The target is an acetyltransferase (GNAT) domain-containing protein from Bacillota.

Target sequence: MVGSRIIGSVRAYEENNTCKVGKLIVHPDYENKGIATRLMSELEARFQHCKRYELYTGFKSERNLYLYDKLGYRKFKTIEVHDHLSFVYLEKYR

Starting minibinder sequence: QKFTADELANEYINGGEPPSKEETQFYLDFFKKLEGRSRREIFEAYLELLLKMAKGYTMLPIPVPSENQ

In silico complex, binder last:
């Protein structure tokens, strides 16, 4: 059990000067308050030495696709991983 | 609203590495156990999983804002 309540999170690692971003989540009661944007901004600043940022999200996740488009990410491929599940890959160059 | 495992996977699975077949199946099985749960319950269960799996990543959690925000 965590001592304080977490309402959002994002994580990343670096590979070949690319920041691989993932697992961006925001508590449903705190949606539409700029938290996801703040998380991405803080993460990108932490990895400001990277030339490129990459992530993937579900093809059908309209909320995620809208968010990343606003942040300057652009789609570059889509793969089907299972029936009814495809991932869209997005990238942003610094 | 009820969400299927596929819908939850579509919403919550993301990352910077191409997912392995095994990793993808792991998350599908995880979300299958959460079908029918509230969005809040799903968030809490998934956050707990992510905290356990944070090794090797830079993770940026955001806590509940202070009352004088």
């Amino acid at each position: 059990m965590v001592g304080s309540r977490i309402i959002g999170s994002v994580r990343a690692y670096e590979e070949n000067n690319t920041c691989k971003v993932g697992k961006l989540i925001v508590h449903p009661d705190y949606e539409n308050k700029g938290i996801a944007t703040r998380l991405m901004s803080e993460l990108e600043a932490r990895f400001q030495h990277c030339k490129r940022y990459e992530l993937y999200t579900g093809f059908k996740s309209e909320r995620n696709l809208y968010l990343y488009d606003k942040l300057g990410y652009r789609k570059f491929k889509t793969i089907e991983v299972h029936d009814h599940l495809s991932f869209v890959y997005l990238e942003k160059y610094r | 609203q009820k969400f299927t495992a596929d819908e939850l996977a579509n919403e919550y699975i993301n990352g910077g590495e191409p997912p392995s077949k095994e990793e993808t199946q792991f998350y599908l099985d995880f979300f299958k156990k959460l079908e029918g749960r509230s969005r809040r319950e799903i968030f809490e269960a998934y956050l707990e999983l992510l905290l356990k799996m944070a090794k090797g990543y830079t993770m940026l959690p955001i806590p509940v804002p202070s009352e004088n925000q």

All structures here are computer models, and the effects on binding are predicted from them rather than measured.

Q: How does the M59E variant stack up against the starting design on predicted binding?

A: Roughly level. On the binder's strand, M59 rests against target R11. Glutamate keeps that contact and adds a salt bridge, but the attraction may only repay the cost of drawing both charges away from water. The starting design remains the current lead.

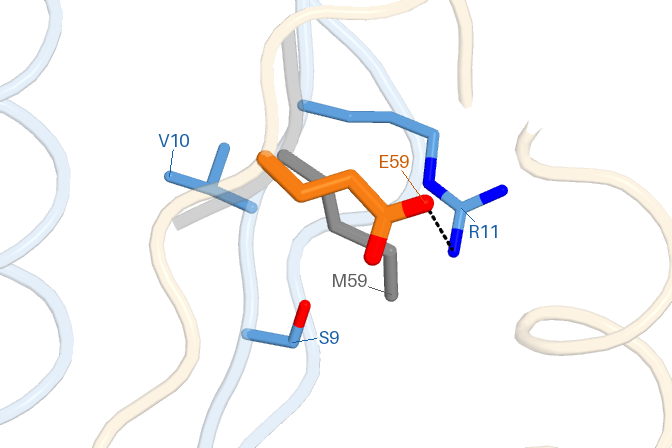
M59E, with the old side chain in gray, the new one in orange, and target S9, V10 and R11 in blue. Dashes in these pictures mark polar contacts in a single prediction; the discussion ignores those that don't recur across predictions.

Q: Would you expect G15Q with M53L to destabilise the complex?

A: No, its predicted stability stays about the same. In a binder loop, Q15 hydrogen-bonds to target Y56 as glycine did and also leans against it, while neighbouring G16 loses its backbone bond to target V21. In the binder's third helix, L53 gives up methionine's backbone hydrogen bond to target R11. Gains and losses may cancel, and neither change is kept.

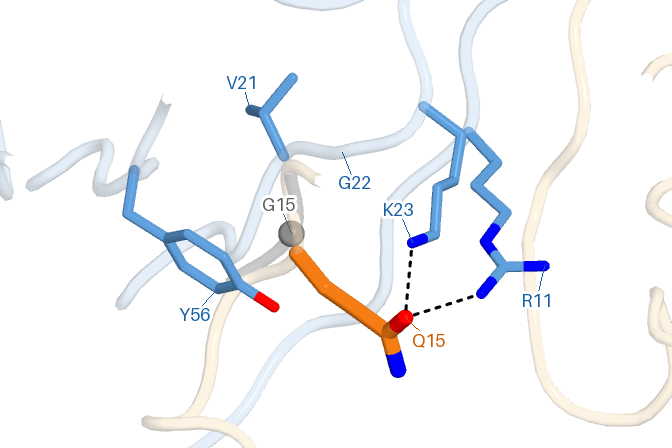
G15Q with target V21, G22, K23 and Y56.

Q: Is F43K plus I62M neutral as far as binding goes?

A: No, it's predicted to be detrimental. From the binder's third helix, F43 nestles among target I7, I25, V26, H27 and P28. Lysine gains a salt bridge to target E31 and a hydrogen bond to the V26 backbone, but packs against only I25 and P28. On the binder's strand, M62 preserves the backbone pairing and trades target R38 for G8 and I35 as packing partners. Losing the aromatic ring is a plausible cause, though the two changes cannot be separated. Both are dropped.

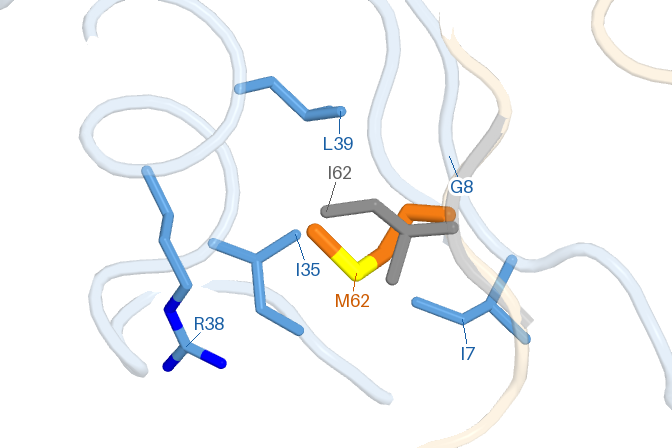
I62M with target I7, G8, I35, R38 and L39.

Q: Can you tell me whether P63K damages the interface?

A: No, it's predicted to benefit binding. P63, in the binder's strand, only grazes the target, whereas lysine lies against target S4, R5 and I6. Further along, binder S66 gains a backbone hydrogen bond with target G3. Proline restricts the backbone and often fits strands poorly, so replacing it may let this stretch settle alongside the target. This variant becomes the current lead.

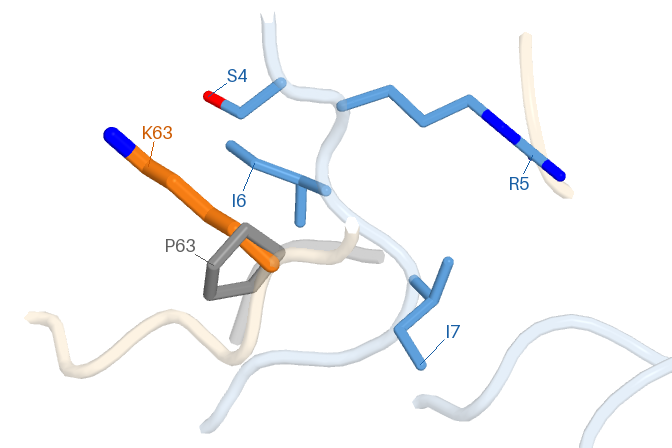
P63K with target S4, R5, I6 and I7.

Q: How does the E17F variant compare with the current lead?

A: Roughly level in predicted binding. In the current lead, loop residue E17 just brushes target Y56. Phenylalanine sits against target Y13 instead, a reasonable pairing of aromatic rings that brings no clear advantage. E17 stays.

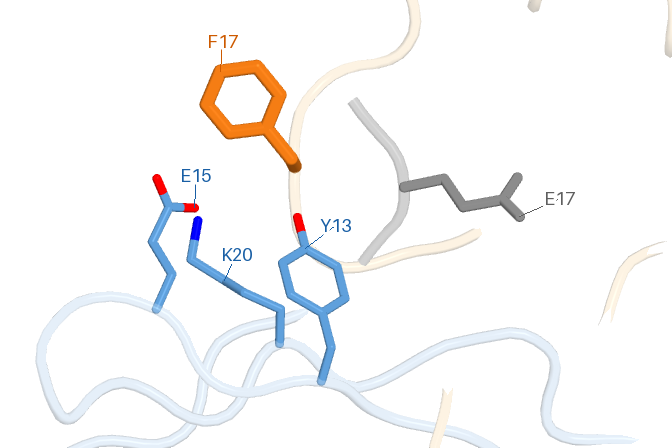
E17F, with the old binder overlaid on the new pose, beside target Y13, E15 and K20.

Q: Would you expect I13L to destabilise the complex?

A: No, modelled stability is essentially unchanged. Both side chains reach from the binder's loop to target F87. They are equally large and similarly greasy, and this contact seems indifferent to where they branch. The change is not kept.

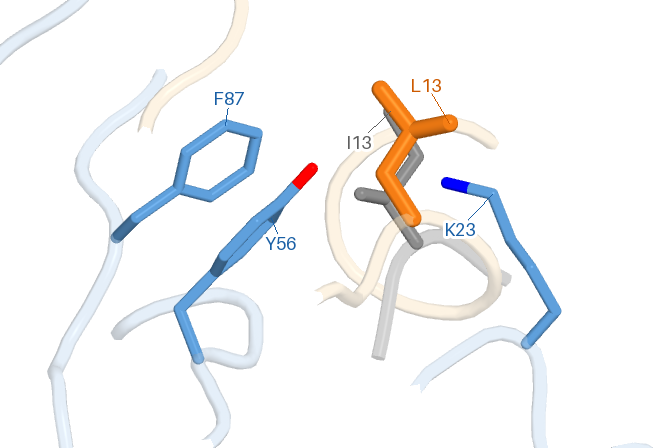
I13L with target K23, Y56 and F87.

Q: Is T24I a neutral change for binding?

A: Yes, it's predicted to be neutral. In the binder's second helix, threonine and isoleucine both touch target V81, so the more hydrophobic side chain finds no new partner. Elsewhere, binder N14 and G16 lose hydrogen bonds to the target backbone, with no evident net cost. T24 stays.

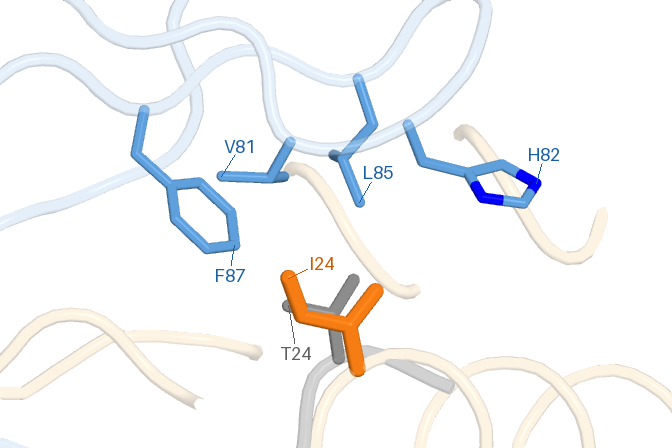
T24I with target V81, H82, L85 and F87.

Q: Does combining N14Q with P61F damage the interface?

A: No, binding is predicted to benefit. In the binder's loop, Q14 keeps asparagine's hydrogen bond to the target L24 backbone and its contact with T57. One carbon longer, it also hydrogen-bonds to target Y68, and its backbone bonds to K23. On the binder's strand, F61 covers target S9 as well as the I6 that proline touched. The longer polar reach, the removal of another strand proline, or both could be responsible. The pair joins P63K in the current lead.

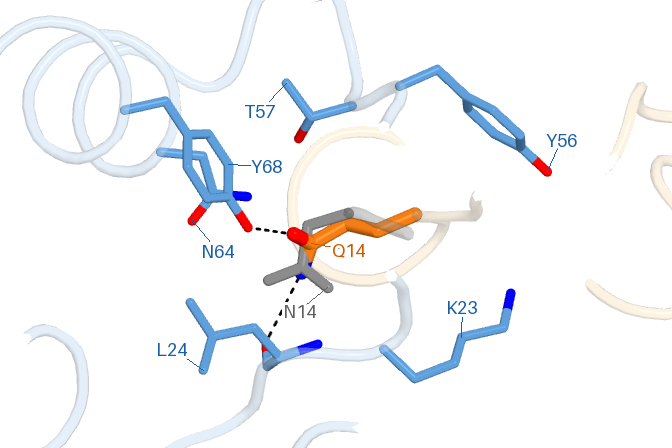
N14Q with target K23, L24, T57 and Y68.

Q: How does the variant with Q14R and L51H stack up against the current lead?

A: Behind it on predicted binding. Binder R14 retains the contacts with target K23, L24 and T57, but hydrogen-bonds to N64 in place of Y68. Position 51, in the binder's third helix, hardly reaches target I6 with either side chain. The site around position 14 may prefer a neutral amide to a long, charged group, although the histidine could also contribute. Neither change is kept.

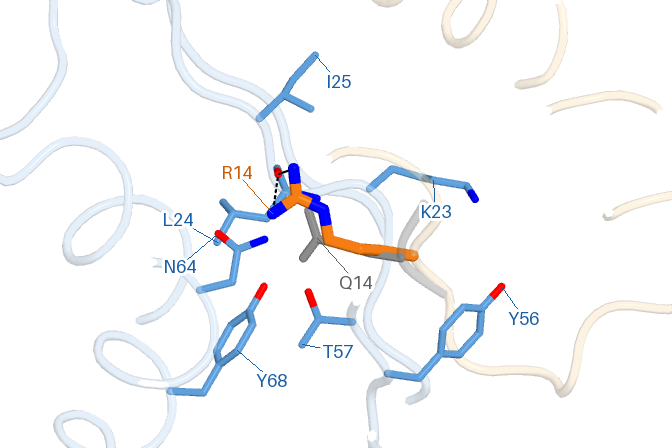
Q14R with target K23, L24, T57, N64 and Y68.

Q: Would you expect P65Q to make the complex less stable?

A: No, computed stability stays about the same. At the end of the binder's strand, proline and glutamine alike only skim target V2, G3 and S4. Removing a proline apparently offers little where the replacement finds nothing to hold. P65 stays.

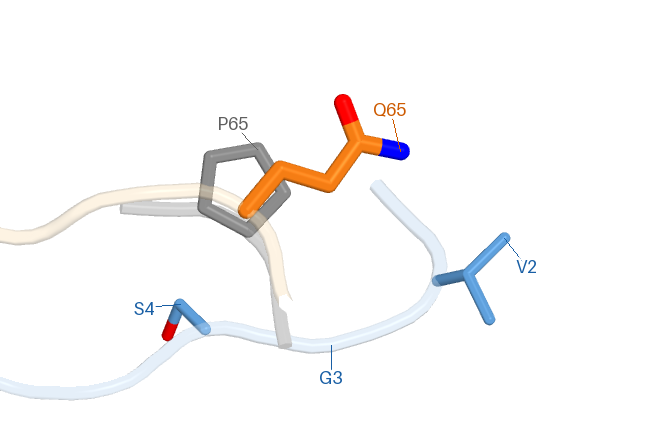
P65Q with target V2, G3 and S4.

Q: Is E23R neutral as far as binding goes?

A: No, it's predicted to be beneficial. This position in the binder's second helix makes no lasting contact with the target before or after the charge reversal. Binder T24 picks up a contact with target H82, and binder E17 loses one with target Y13, but these shifts do not explain the result. E23R is carried into the current lead.

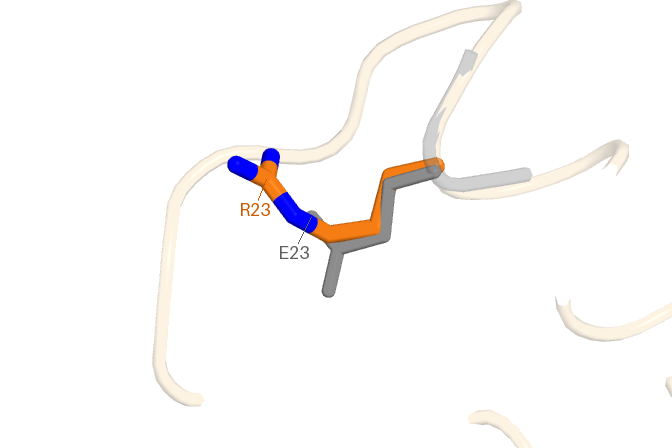
E23R, with no target residue near enough to be drawn.

Q: Can you tell me whether F43L together with M53Q harms the interface?

A: Yes, predicted binding suffers. Of the broad target patch beneath binder F43, leucine reaches only P28, and nearby binder L47 loses touch with target I6. Binder Q53 adds a hydrogen bond to target R11, and the loop at positions 15 and 17 gains others. These may be too little to make up for the lost packing, though neither change is tested alone. Both are discarded.

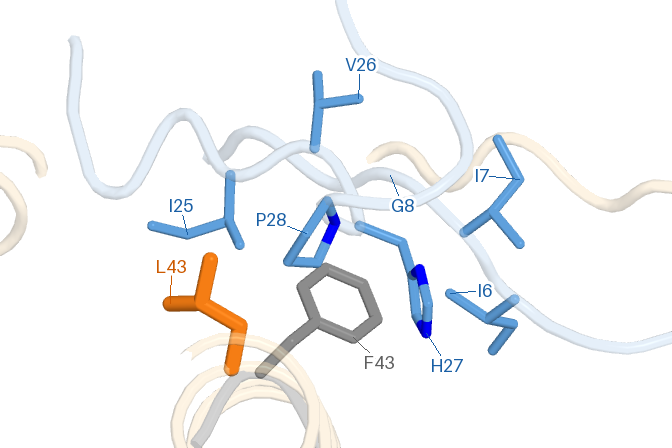
F43L with target I7, I25, V26, H27 and P28.

Q: Where does the variant with N10Q and P19V stand against the current lead?

A: Roughly level, by prediction. In the binder's first helix, Q10 preserves asparagine's hydrogen bonds to the backbone of target G58, F59 and K60, and also reaches H84 and L85. In the binder's loop, V19 stays on target Y56 and F87 while exchanging Y89 for I79. The wider set of contacts yields no clear gain, and the current lead is unchanged.

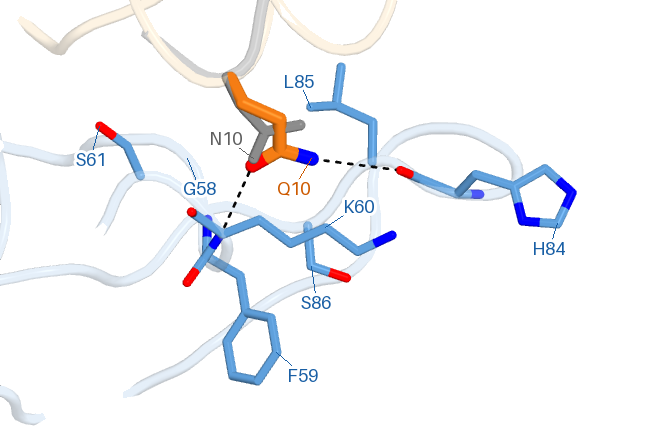
N10Q with target G58, F59, K60, H84 and L85.

Q: Would you expect F61L to destabilise the complex?

A: No, stability is predicted to hold. Leucine on the binder's strand meets target I6 and S9 just as phenylalanine does, which suggests that a sizeable hydrophobic side chain is enough here, with or without a ring. F61 stays.

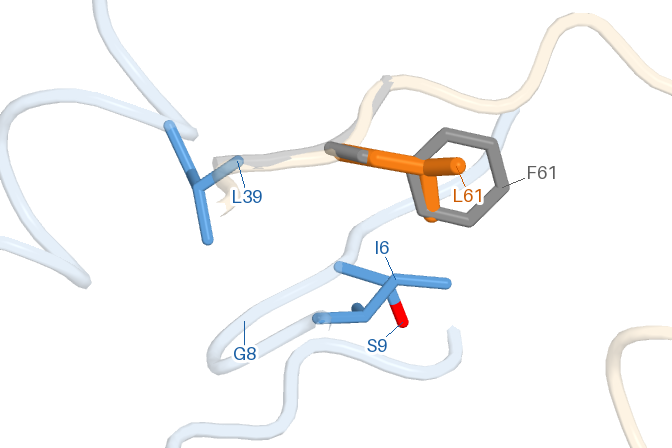
F61L with target I6, G8, S9 and L39.

Q: Is K63I a neutral change for binding?

A: Yes, neutral in the prediction. Isoleucine keeps the strand's contacts with target S4 and I6 and lets go of R5. Lysine's charge therefore looks dispensable, which fits the idea that P63K helps mainly by removing proline. K63 is retained.

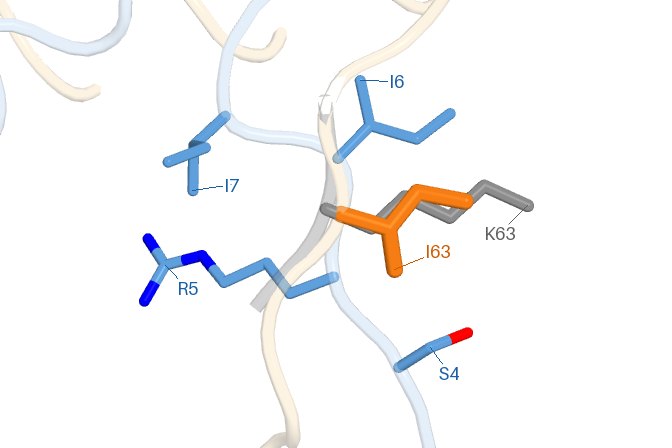
K63I with target S4, R5, I6 and I7.

Q: Do L28Y and R40K together damage the interface?

A: No, binding is expected to hold. In the binder's second helix, Y28 lies against target H82 as leucine did. In the third, K40 keeps arginine's salt bridge to target D29 and its contact with H27, though not with P28. Either positive side chain seems able to serve there. The pair is not carried forward.

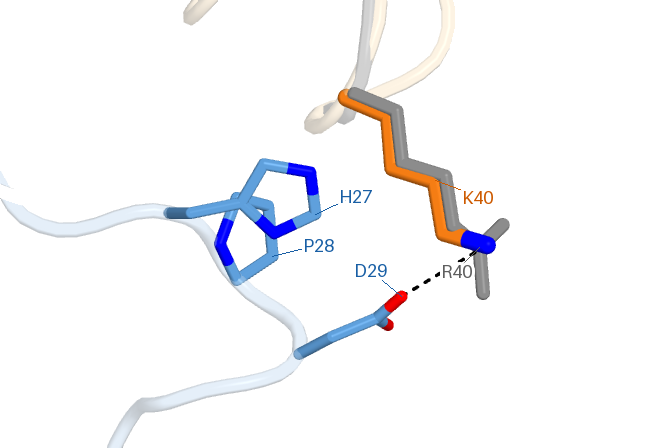
R40K with target H27, P28 and D29.

Q: How does the L47F variant stack up against the current lead?

A: Roughly level on modelled binding. L47, in the binder's third helix, already spans target I6 and I25. Phenylalanine extends to target S9 too, but leucine may cover the useful hydrophobic surface well enough. L47 stays.

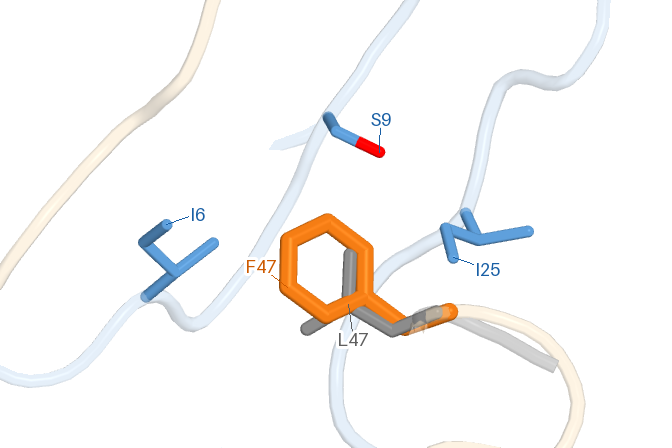
L47F with target I6, S9 and I25.

Q: Would you expect F43Q with F61T to destabilise the complex?

A: Yes, the complex is predicted to be less stable. Binder Q43 still touches target I25, H27 and P28 but loses I7 and V26, while binder T61 keeps target I6 and loses S9. A new hydrogen bond from binder E44 to target H27 does not rescue the variant. Each change puts a smaller, polar side chain against largely hydrophobic surface, so either could be to blame. Neither is kept.

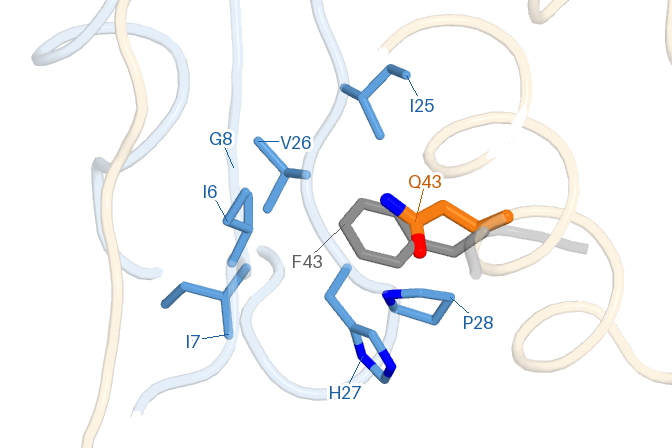
F43Q with target I7, I25, V26, H27 and P28.

Q: Is E11N neutral as far as binding goes?

A: Yes, it's computed to be neutral. In the binder's first helix, asparagine reproduces glutamate's hydrogen bond to target S61, and the backbone bond to target N64 persists. A negative charge appears unnecessary for either. E11 stays.

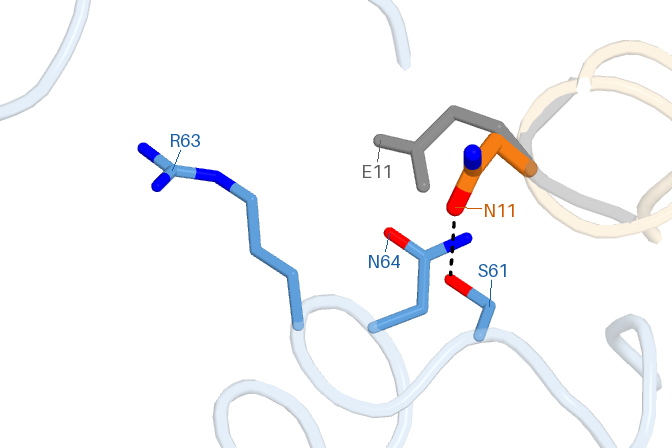
E11N with target S61, R63 and N64.

The best design overall carries N14Q, E23R, P61F and P63K, and its predicted binding is far better than the starting design's, with a confidently modelled interface.

Final sequence: QKFTADELANEYIQGGEPPSKERTQFYLDFFKKLEGRSRREIFEAYLELLLKMAKGYTMLFIKVPSENQ

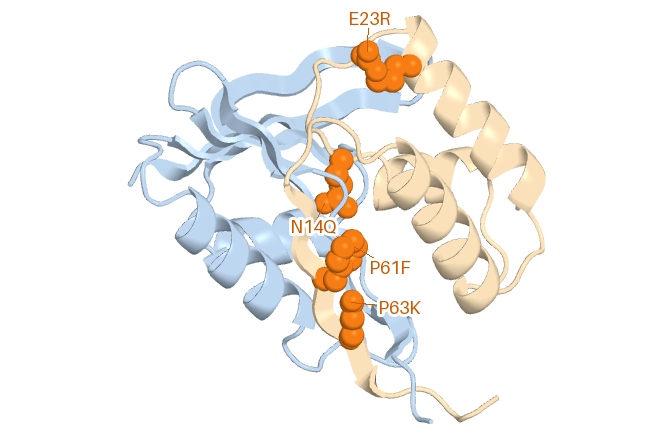
The whole final complex, with the target in pale blue, the binder in pale orange, and side chains that differ from the start as orange spheres.

For this target, the predictions favor a binder strand that pairs backbone to backbone with the target's stretch from G3 to A12, with hydrophobic L60 and I62 on the binder reaching the target helix that carries L39 and L43. Binder positions 61 and 63 do best without proline: phenylalanine or leucine serves at 61, and lysine or isoleucine at 63.

On the binder's third helix, they favor phenylalanine at 43, spread over target I7 and I25 through P28. Every variant with lysine, leucine or glutamine there falls behind, although each carries a second change. Nearby, binder position 47 accepts leucine or phenylalanine against target I6 and I25, and position 40 takes arginine or lysine opposite target D29.

Around the binder's first helix and the loop after it, the models favor hydrogen-bonding side chains at 10 and 11, and hydrophobic ones at 13 and 19 against target F87. The best design has glutamine at 14, bridging the target L24 backbone and Y68, and arginine at 23, whose predicted benefit has no direct contact to account for it.

The things to avoid are prolines in the middle of the pairing strand, loss of the ring at binder position 43, and the combination of Q14R with L51H. An extra salt bridge or a bulkier side chain at a site that is already in contact tends to leave predicted binding where it was.